A minibinder for a Lentilactobacillus PTS EIIA type-4 domain protein

The starting design was a 63-residue minibinder that paired one strand with a strand of its target, a PTS EIIA type-4 domain-containing protein from Lentilactobacillus, and rested two helices on the neighbouring surface. All structures and binding outcomes here are predictions, with no experimental measurement behind them.

Target sequence: MISILVASHGRLSEEIVKTSEMIAGKQAQISWLSLDPNDGIDSLQAKYNKALTVFTEHHDVLIFTDMWGGSPFEAAGRIVADNPKHIALIGGVNLPILLEAFVSRKTSLTNLVDHLMSVSKNAIRQFKLSENHEGI

Starting design: MTKREKLIKAKKEFFEYQERADEEEGEPGDEYDENEDVGYRKLSPEGQALLDKYLDALEEYFQ

Computed backbone of the complex, before any changes:
Amino acid sequence: MISILVASHGRLSEEIVKTSEMIAGKQAQISWLSLDPNDGIDSLQAKYNKALTVFTEHHDVLIFTDMWGGSPFEAAGRIVADNPKHIALIGGVNLPILLEAFVSRKTSLTNLVDHLMSVSKNAIRQFKLSENHEGI
Amino acid sequence: MTKREKLIKAKKEFFEYQERADEEEGEPGDEYDENEDVGYRKLSPEGQALLDKYLDALEEYFQ
């Protein structure tokens, strides 16, 4: 089972995990962390280390951050660089993608990431009315 | 039992456990560090076993 860590500015990570659990049920091997306005790189690194140490078994880890290129993302990138075989990072998260991660955890880290990338286009879509459709 | 029936049963048992655990207060519980900046989910042994059964059934169904 892949362990999942969600990191965000503010409480978004906690709320999106809890909202996802309302739909998928309560999960194991899941942690979340919040960046406060006063956090620097060292305090954020300490939060990541704490969030990772709660995983009590030797599992590969998938990290989600709220956005690409923000401070949670950059700190996670350094963690992946130190352990690229066992930790992966996806920048950006939403409810559909996190739900998909929860129900697909019984796989390899590489397969999970590839699967999530393959379905990510469908997680945010513009609603469009059918073109060329007449009633009849 | 088909893969679909096994999945439906495992899902039902897991979510029925979750409803009982919510009514009995504190299960499954949230755990936090002292500043509440880092949190994690803690499941009972029963909850973990039912989750594992449900995830196994999901993997088999979509294989």
């Amino acid at each position: 089972m892949i362990s999942i860590l969600v990191a965000s500015h503010g409480r978004l990570s906690e709320e999106i995990v809890k909202t996802s659990e309302m739909i998928a049920g309560k999960q194991a091997q899941i942690s979340w962390l919040s960046l406060d306005p006063n956090d620097g790189i060292d305090s954020l690194q300490a939060k990541y280390n704490k969030a990772l140490t709660v995983f009590t078994e030797h599992h590969d880890v998938l990290i989600f951050t709220d956005m690409w290129g923000g401070s949670p993302f950059e700190a996670a990138g350094r963690i992946v660089a130190d352990n690229p075989k066992h930790i992966a990072l996806i920048g950006g998260v939403n409810l559909p993608i996190l739900l998909e991660a929860f129900v697909s955890r019984k796989t390899s880290l590489t397969n999970l990431v590839d699967h999530l990338m393959s379905v990510s286009k469908n997680a945010i879509r513009q609603f469009k009315l059918s073109e060329n459709h007449e009633g009849i | 039992m088909t893969k679909r029936e096994k999945l439906i049963k495992a899902k039902k048992e897991f979510f029925e456990y979750q409803e009982r655990a919510d009514e009995e207060e504190g299960e499954p519980g949230d755990e936090y560090d002292e500043n509440e900046d880092v949190g994690y989910r803690k499941l009972s042994p029963e909850g973990q076993a039912l989750l594992d059964k449900y995830l196994d059934a999901l993997e088999e169904y979509f294989q």

Binder Asp37, Gly39 and Arg41 made backbone hydrogen bonds with target Ser34, Trp32 and Ile30, respectively. The binder's first helix lay on target Ala24 to Lys26, its first strand faced target Glu14 and Lys18, and its second helix covered target Gln27, Ala28, Val103 and Lys106. All mutations were in the binder.

The first mutant, with asparagine in place of Gln18, scored above the start and became the running best. Glutamine, in the first helix, had rested against target Lys26. Asparagine kept that contact, added target Gly25 and hydrogen-bonded to the Lys26 backbone, suggesting that the shorter amide better matched the distance to this loop.

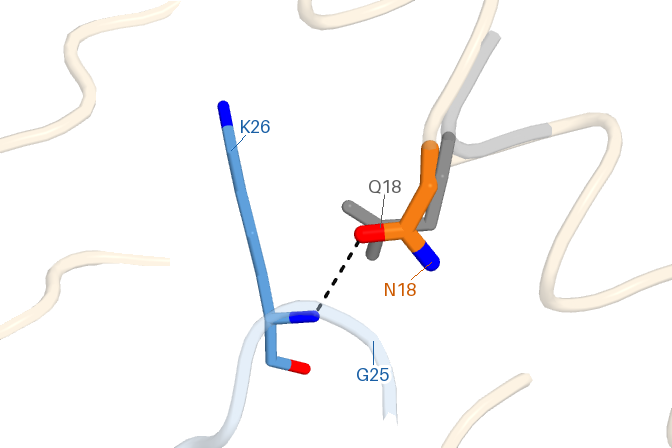
Asparagine (orange) in place of Gln18 (gray), with target Gly25 and Lys26 in blue. These views use one predicted model apiece and draw its polar contacts as dashes; the description keeps to bonds found in a majority of the models.

Serine in place of loop residue Asp33 was predicted to be deleterious. Aspartate had only grazed target Lys50, and serine found no steady partner. The binder shifted, its first helix trading target Ile23 to Gly25 for Thr53, Val54 and Glu57. The negative charge may have helped orient it.

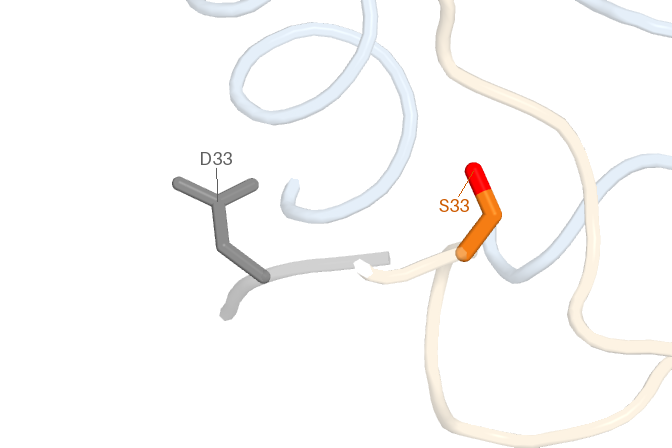
Serine in place of Asp33, with the old binder laid onto the new pose.

Glutamine in place of Arg41, in the second strand, was expected to hurt badly. Besides pairing backbones, arginine had formed a salt bridge with target Glu21 and lain against target Lys26, Gln27, Ile30 and Trp32. The mutant could not be placed reliably, perhaps because a shorter, neutral side chain cannot supply that bridge.

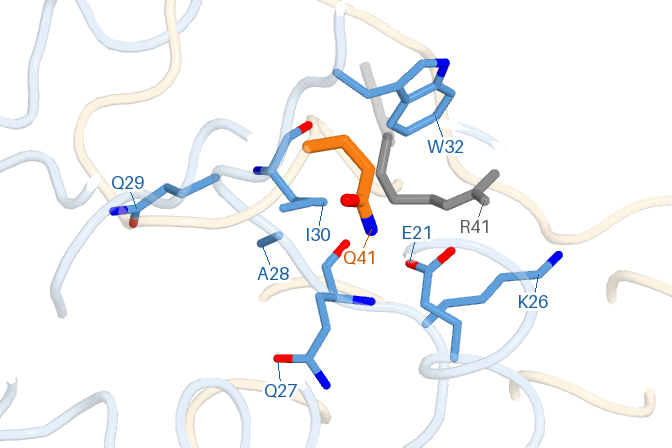
Glutamine in place of Arg41, laid onto the earlier pose near target Glu21, Lys26 and Ile30.

Isoleucine in place of Asp30 was predicted to boost binding and was carried forward. This first-strand position gave up a salt bridge with target Lys18 and instead met target Trp32, which binder Tyr32 ceased to touch. A branched hydrocarbon against the indole ring was plausibly worth more than the ion pair.

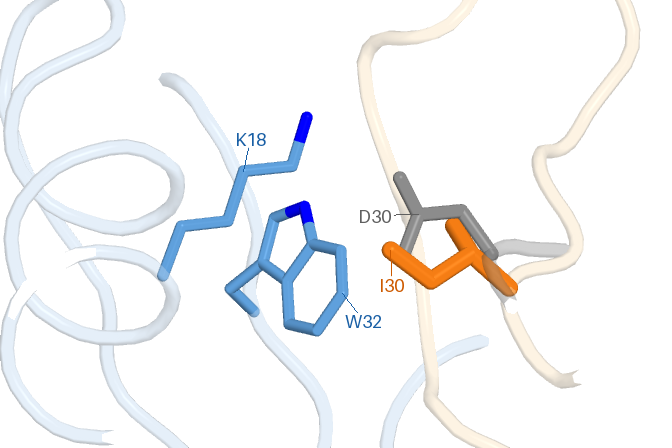
Isoleucine in place of Asp30, with target Lys18 and Trp32.

With methionine in place of Gln48, the mutant scored far below the running best. Glutamine, in the second helix, had brushed target Met1 and Ala28. Methionine settled against Ala28, but contacts with target Ile23, Gly25 and Arg11 disappeared elsewhere, so the closer local fit may have disturbed the wider interface.

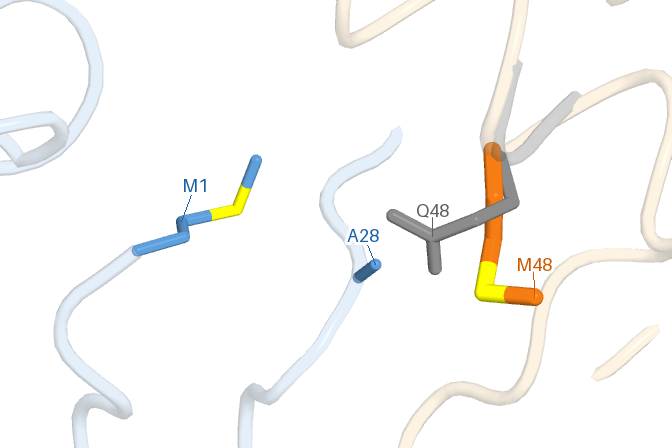
Methionine in place of Gln48, with target Met1 and Ala28.

Lysine in place of Glu59, further along that helix, was predicted to be beneficial and joined the running best. Both side chains lay against target Lys106, but the new one also hydrogen-bonded to its backbone. Lysine can donate to a carbonyl where glutamate cannot, which may have outweighed bringing two positive charges together.

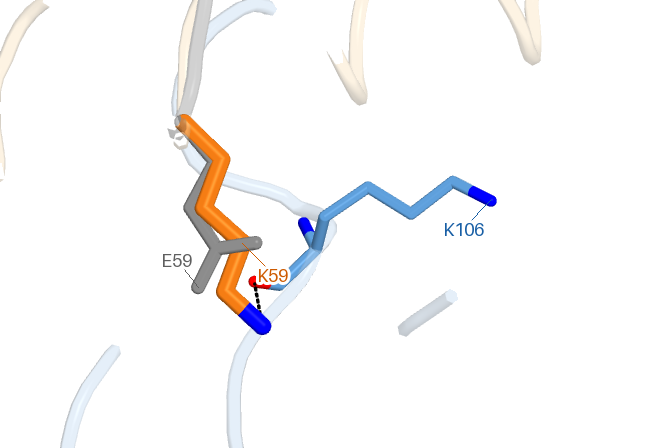
Lysine in place of Glu59, with target Lys106.

Leucine in place of Phe14 made the design less likely to bind, by the model. The ring had covered target Gly25, which leucine scarcely reached, and binder Asn18 and Ala21 in the same helix lost contacts with that loop. Glycine leaves its backbone exposed, which probably suited a broad, flat partner.

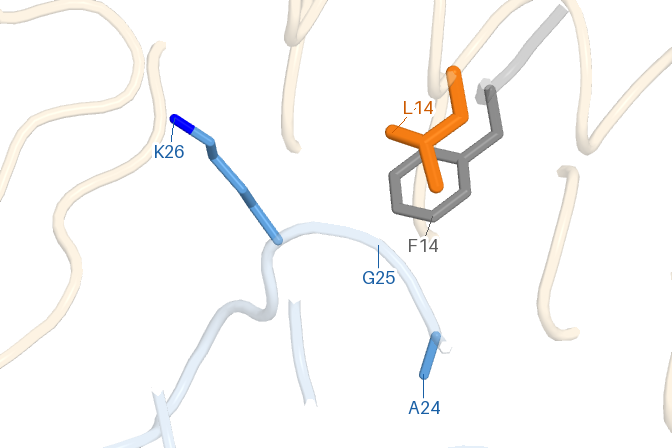
Leucine in place of Phe14, with target Ala24, Gly25 and Lys26.

Tryptophan in place of binder Ile30 was predicted to diminish binding. It kept the contact with target Trp32 and added target Val17 and Lys18. However, binder Tyr32 regained target Trp32 while losing its packing and hydrogen bond with target Glu14, suggesting that the extra bulk displaced a useful neighbour.

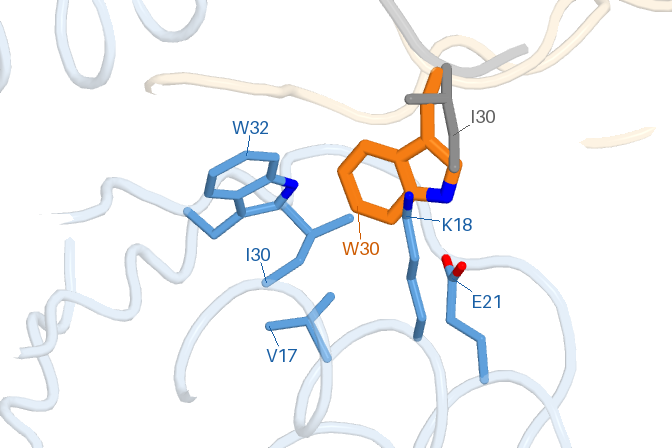
Tryptophan in place of binder Ile30, with target Val17, Lys18 and Trp32.

Valine in place of Gln48 was expected to hurt greatly. Glutamine's faint contact with target Ala28 vanished, as did first-helix contacts with target Gly25 and Lys26 and the salt bridge from binder Asp37 to target Arg11. Valine suits helices poorly, but methionine suits them well and also fared badly, so some property of glutamine itself may have mattered.

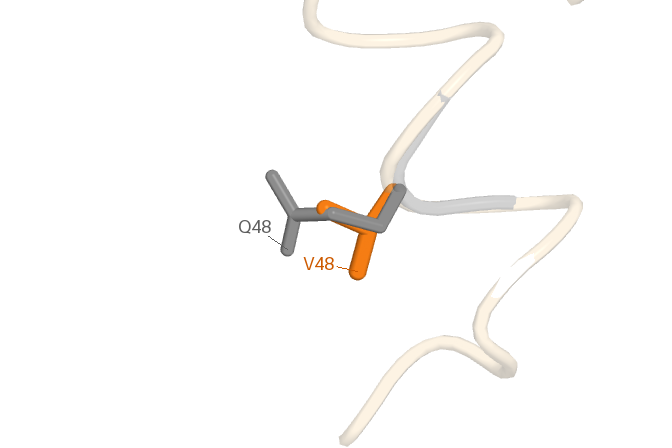
Valine in place of Gln48, with the old binder laid onto the new pose.

Isoleucine in place of Tyr54 scored far below the running best. Tyrosine had only skimmed target Ala24, and isoleucine held no lasting contact. Binder Pro28 gained contact with target Lys26, while binder Lys59 let go of target Lys106. The ring may have braced the second helix, since its direct contact hardly explained so large an effect.

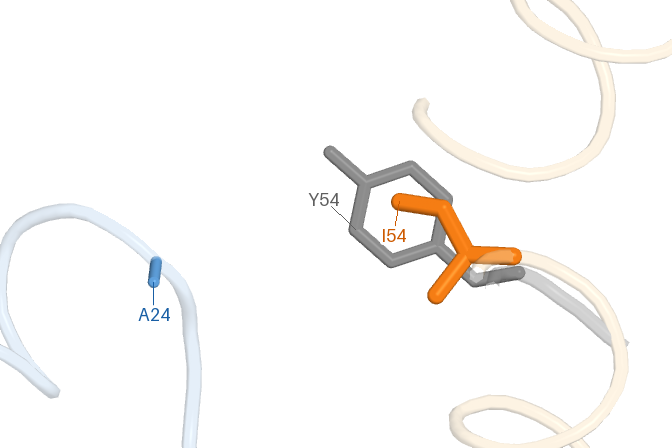
Isoleucine in place of Tyr54, with target Ala24.

Glutamate in place of Tyr32 was predicted to be strongly deleterious. From the first strand, tyrosine had hydrogen-bonded to target Glu14 and Lys18. Glutamate lost both bonds and put a negative charge beside Glu14, where repulsion was likely. Contacts around target Arg11 also rearranged.

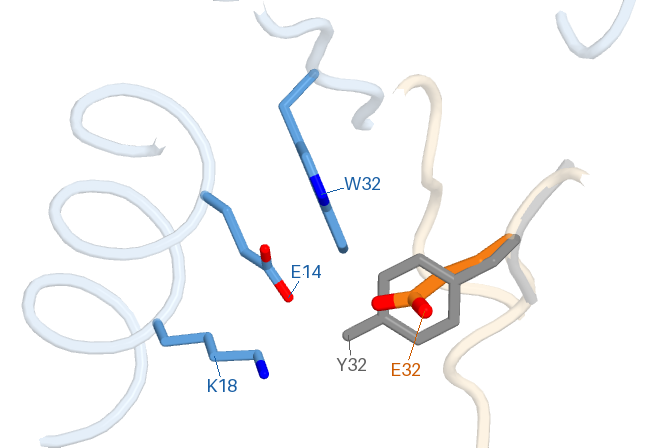
Glutamate in place of Tyr32, with target Glu14, Lys18 and Trp32.

With tyrosine in place of Leu51, the design was much less likely to bind, by the model. Leucine had seated the second helix against target Gln27 and Ala28. No dependable binding arrangement emerged for the mutant, possibly because the larger ring lacked room.

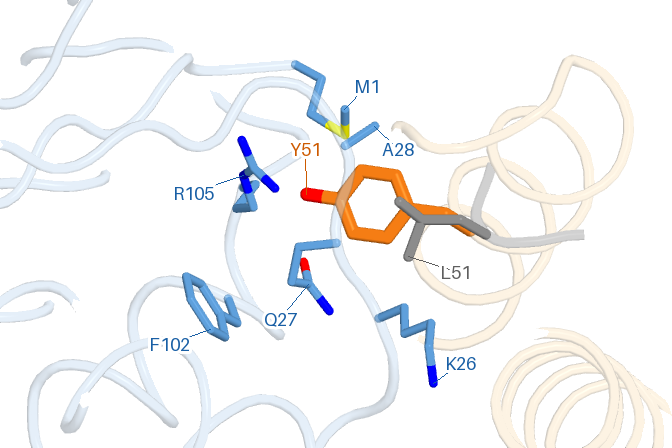
Tyrosine in place of Leu51, laid onto the earlier pose near target Gln27, Ala28 and Phe102.

Serine in place of Asn18 scored below the running best. It preserved the packing and backbone hydrogen bond with target Lys26 but no longer reached target Gly25, and binder Ala21 lost touch with Lys26. Asparagine, between serine and glutamine in length, seemed best sized to engage both loop residues.

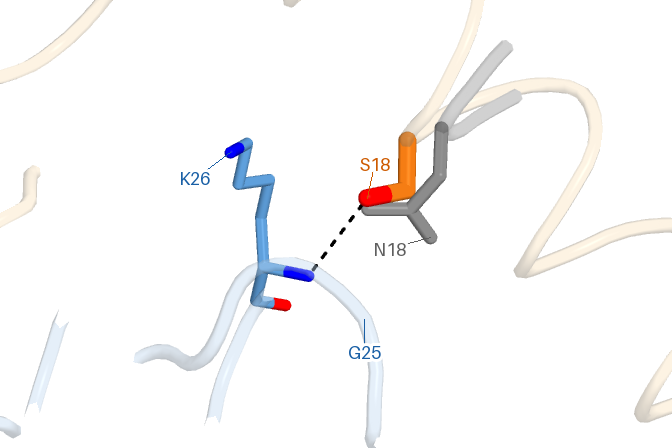
Serine in place of Asn18, with target Gly25 and Lys26.

Tyrosine in place of Val38 was predicted to diminish binding sharply. Valine, in the second strand, had nestled against target Lys47, Lys50 and Ala51. Tyrosine exchanged Lys47 for target Leu33, and the preceding binder loop lost polar links to target Lys50 and Arg11, as though the ring had pushed it away.

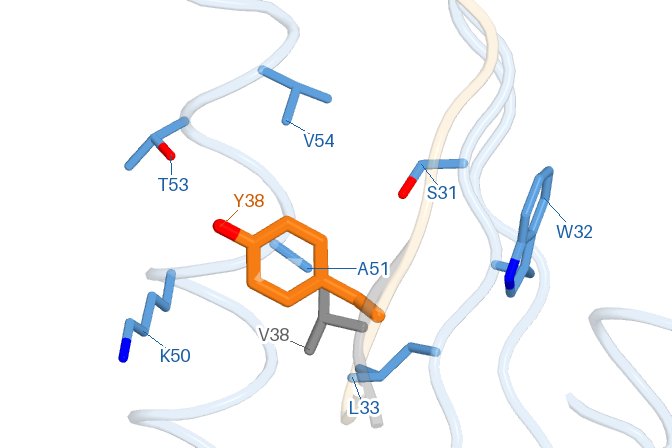
Tyrosine in place of Val38, with target Leu33, Lys50 and Ala51.

Aspartate in place of Gly39 was expected to hurt severely. Glycine had paired its backbone with target Trp32, whereas the mutant's position on the target was uncertain. An added side chain probably crowded the paired strands.

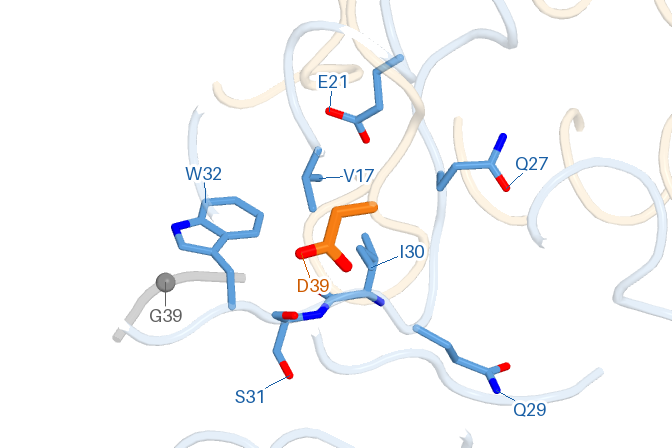
Aspartate in place of Gly39, laid onto the earlier pose near target Ile30, Ser31 and Trp32.

Arginine in place of Pro28 scored far below the running best. This loop proline had made only glancing contact with target Lys26, yet the mutant yielded no trustworthy complex. The contacts did not explain this, though lost loop rigidity or repulsion from Lys26 could have contributed.

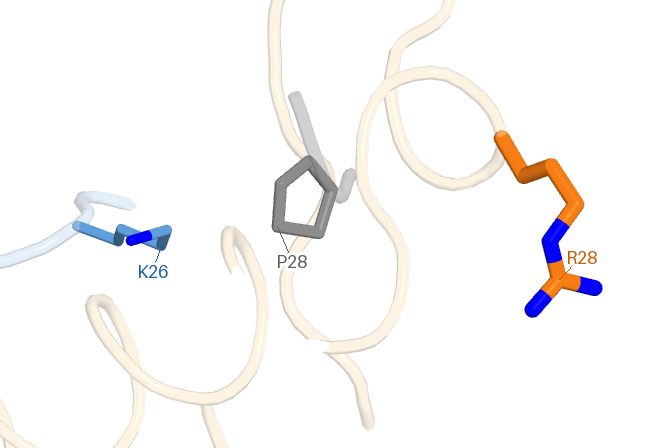
Arginine in place of Pro28, laid onto the earlier pose near target Lys26.

Glutamate in place of Arg41 was predicted to be highly deleterious. Arginine's salt bridge with target Glu21 was no longer possible, and the binder could not be positioned with confidence. Since neutral glutamine had also fared badly, losing arginine may have been enough even without charge repulsion.

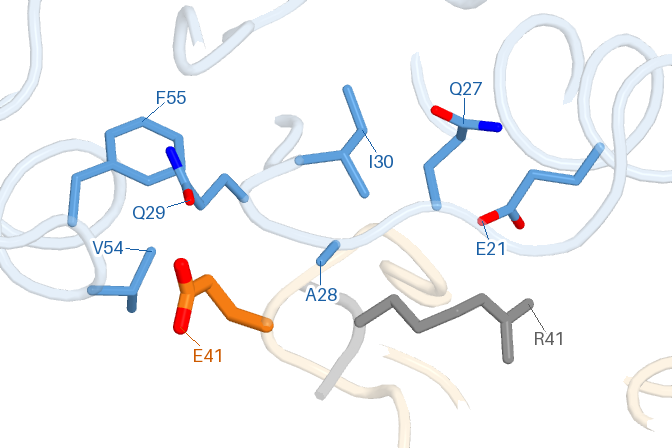
Glutamate in place of Arg41, laid onto the earlier pose near target Glu21 and Ile30.

Glutamine in place of Gly39 left the design far less likely to bind, by the model. Where glycine had hydrogen-bonded to target Trp32, no reliable contacts could be assigned. A neutral side chain thus fared like aspartate, pointing to lack of space more than to charge.

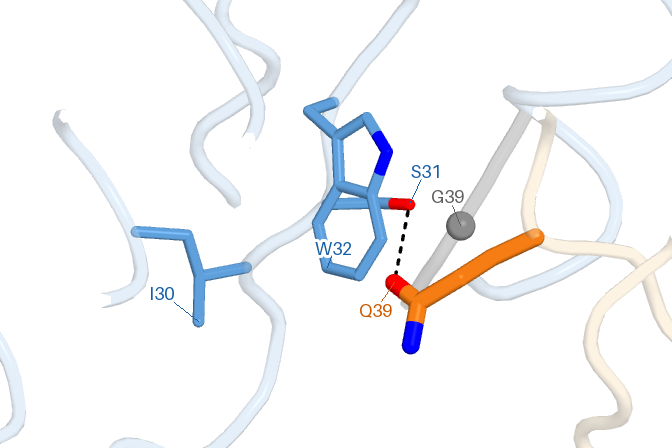
Glutamine in place of Gly39, with target Ile30, Ser31 and Trp32.

The best design overall carried asparagine in place of Gln18, isoleucine in place of Asp30 and lysine in place of Glu59. It scored far above the start, with a confidently predicted interface.

Final design: MTKREKLIKAKKEFFEYNERADEEEGEPGIEYDENEDVGYRKLSPEGQALLDKYLDALKEYFQ

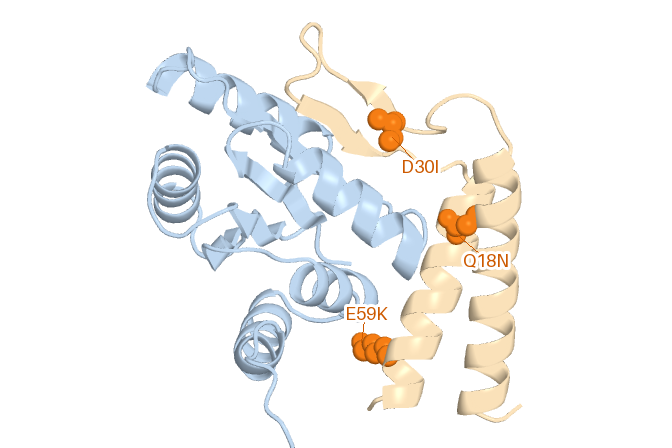
The final complex, with the target pale blue, the binder pale orange and the side chains that differ from the start as orange spheres.

The predictions favored a binder that paired closely with the target strand from Ile30 to Ser34, using compact Val38, no side chain at Gly39, and long, positive Arg41 facing target Glu21. Beside that strand they favored a medium-sized hydrophobe at binder position 30 against target Trp32, binder Tyr32 bonding to target Glu14 and Lys18, and acidic binder Asp33 near target Lys50. The target loop from Gly25 to Ala28 was best served by the binder's aromatic Phe14, short amide Asn18 and aliphatic Leu51, and the backbone of target Lys106 by a donor such as binder Lys59.

The predictions argued against added bulk at binder positions 38, 39 and 51, tryptophan at 30 and an acid at 32. They also favored keeping binder Pro28, Gln48 and Tyr54, where every replacement tried was very costly even though the original residues hardly met the target.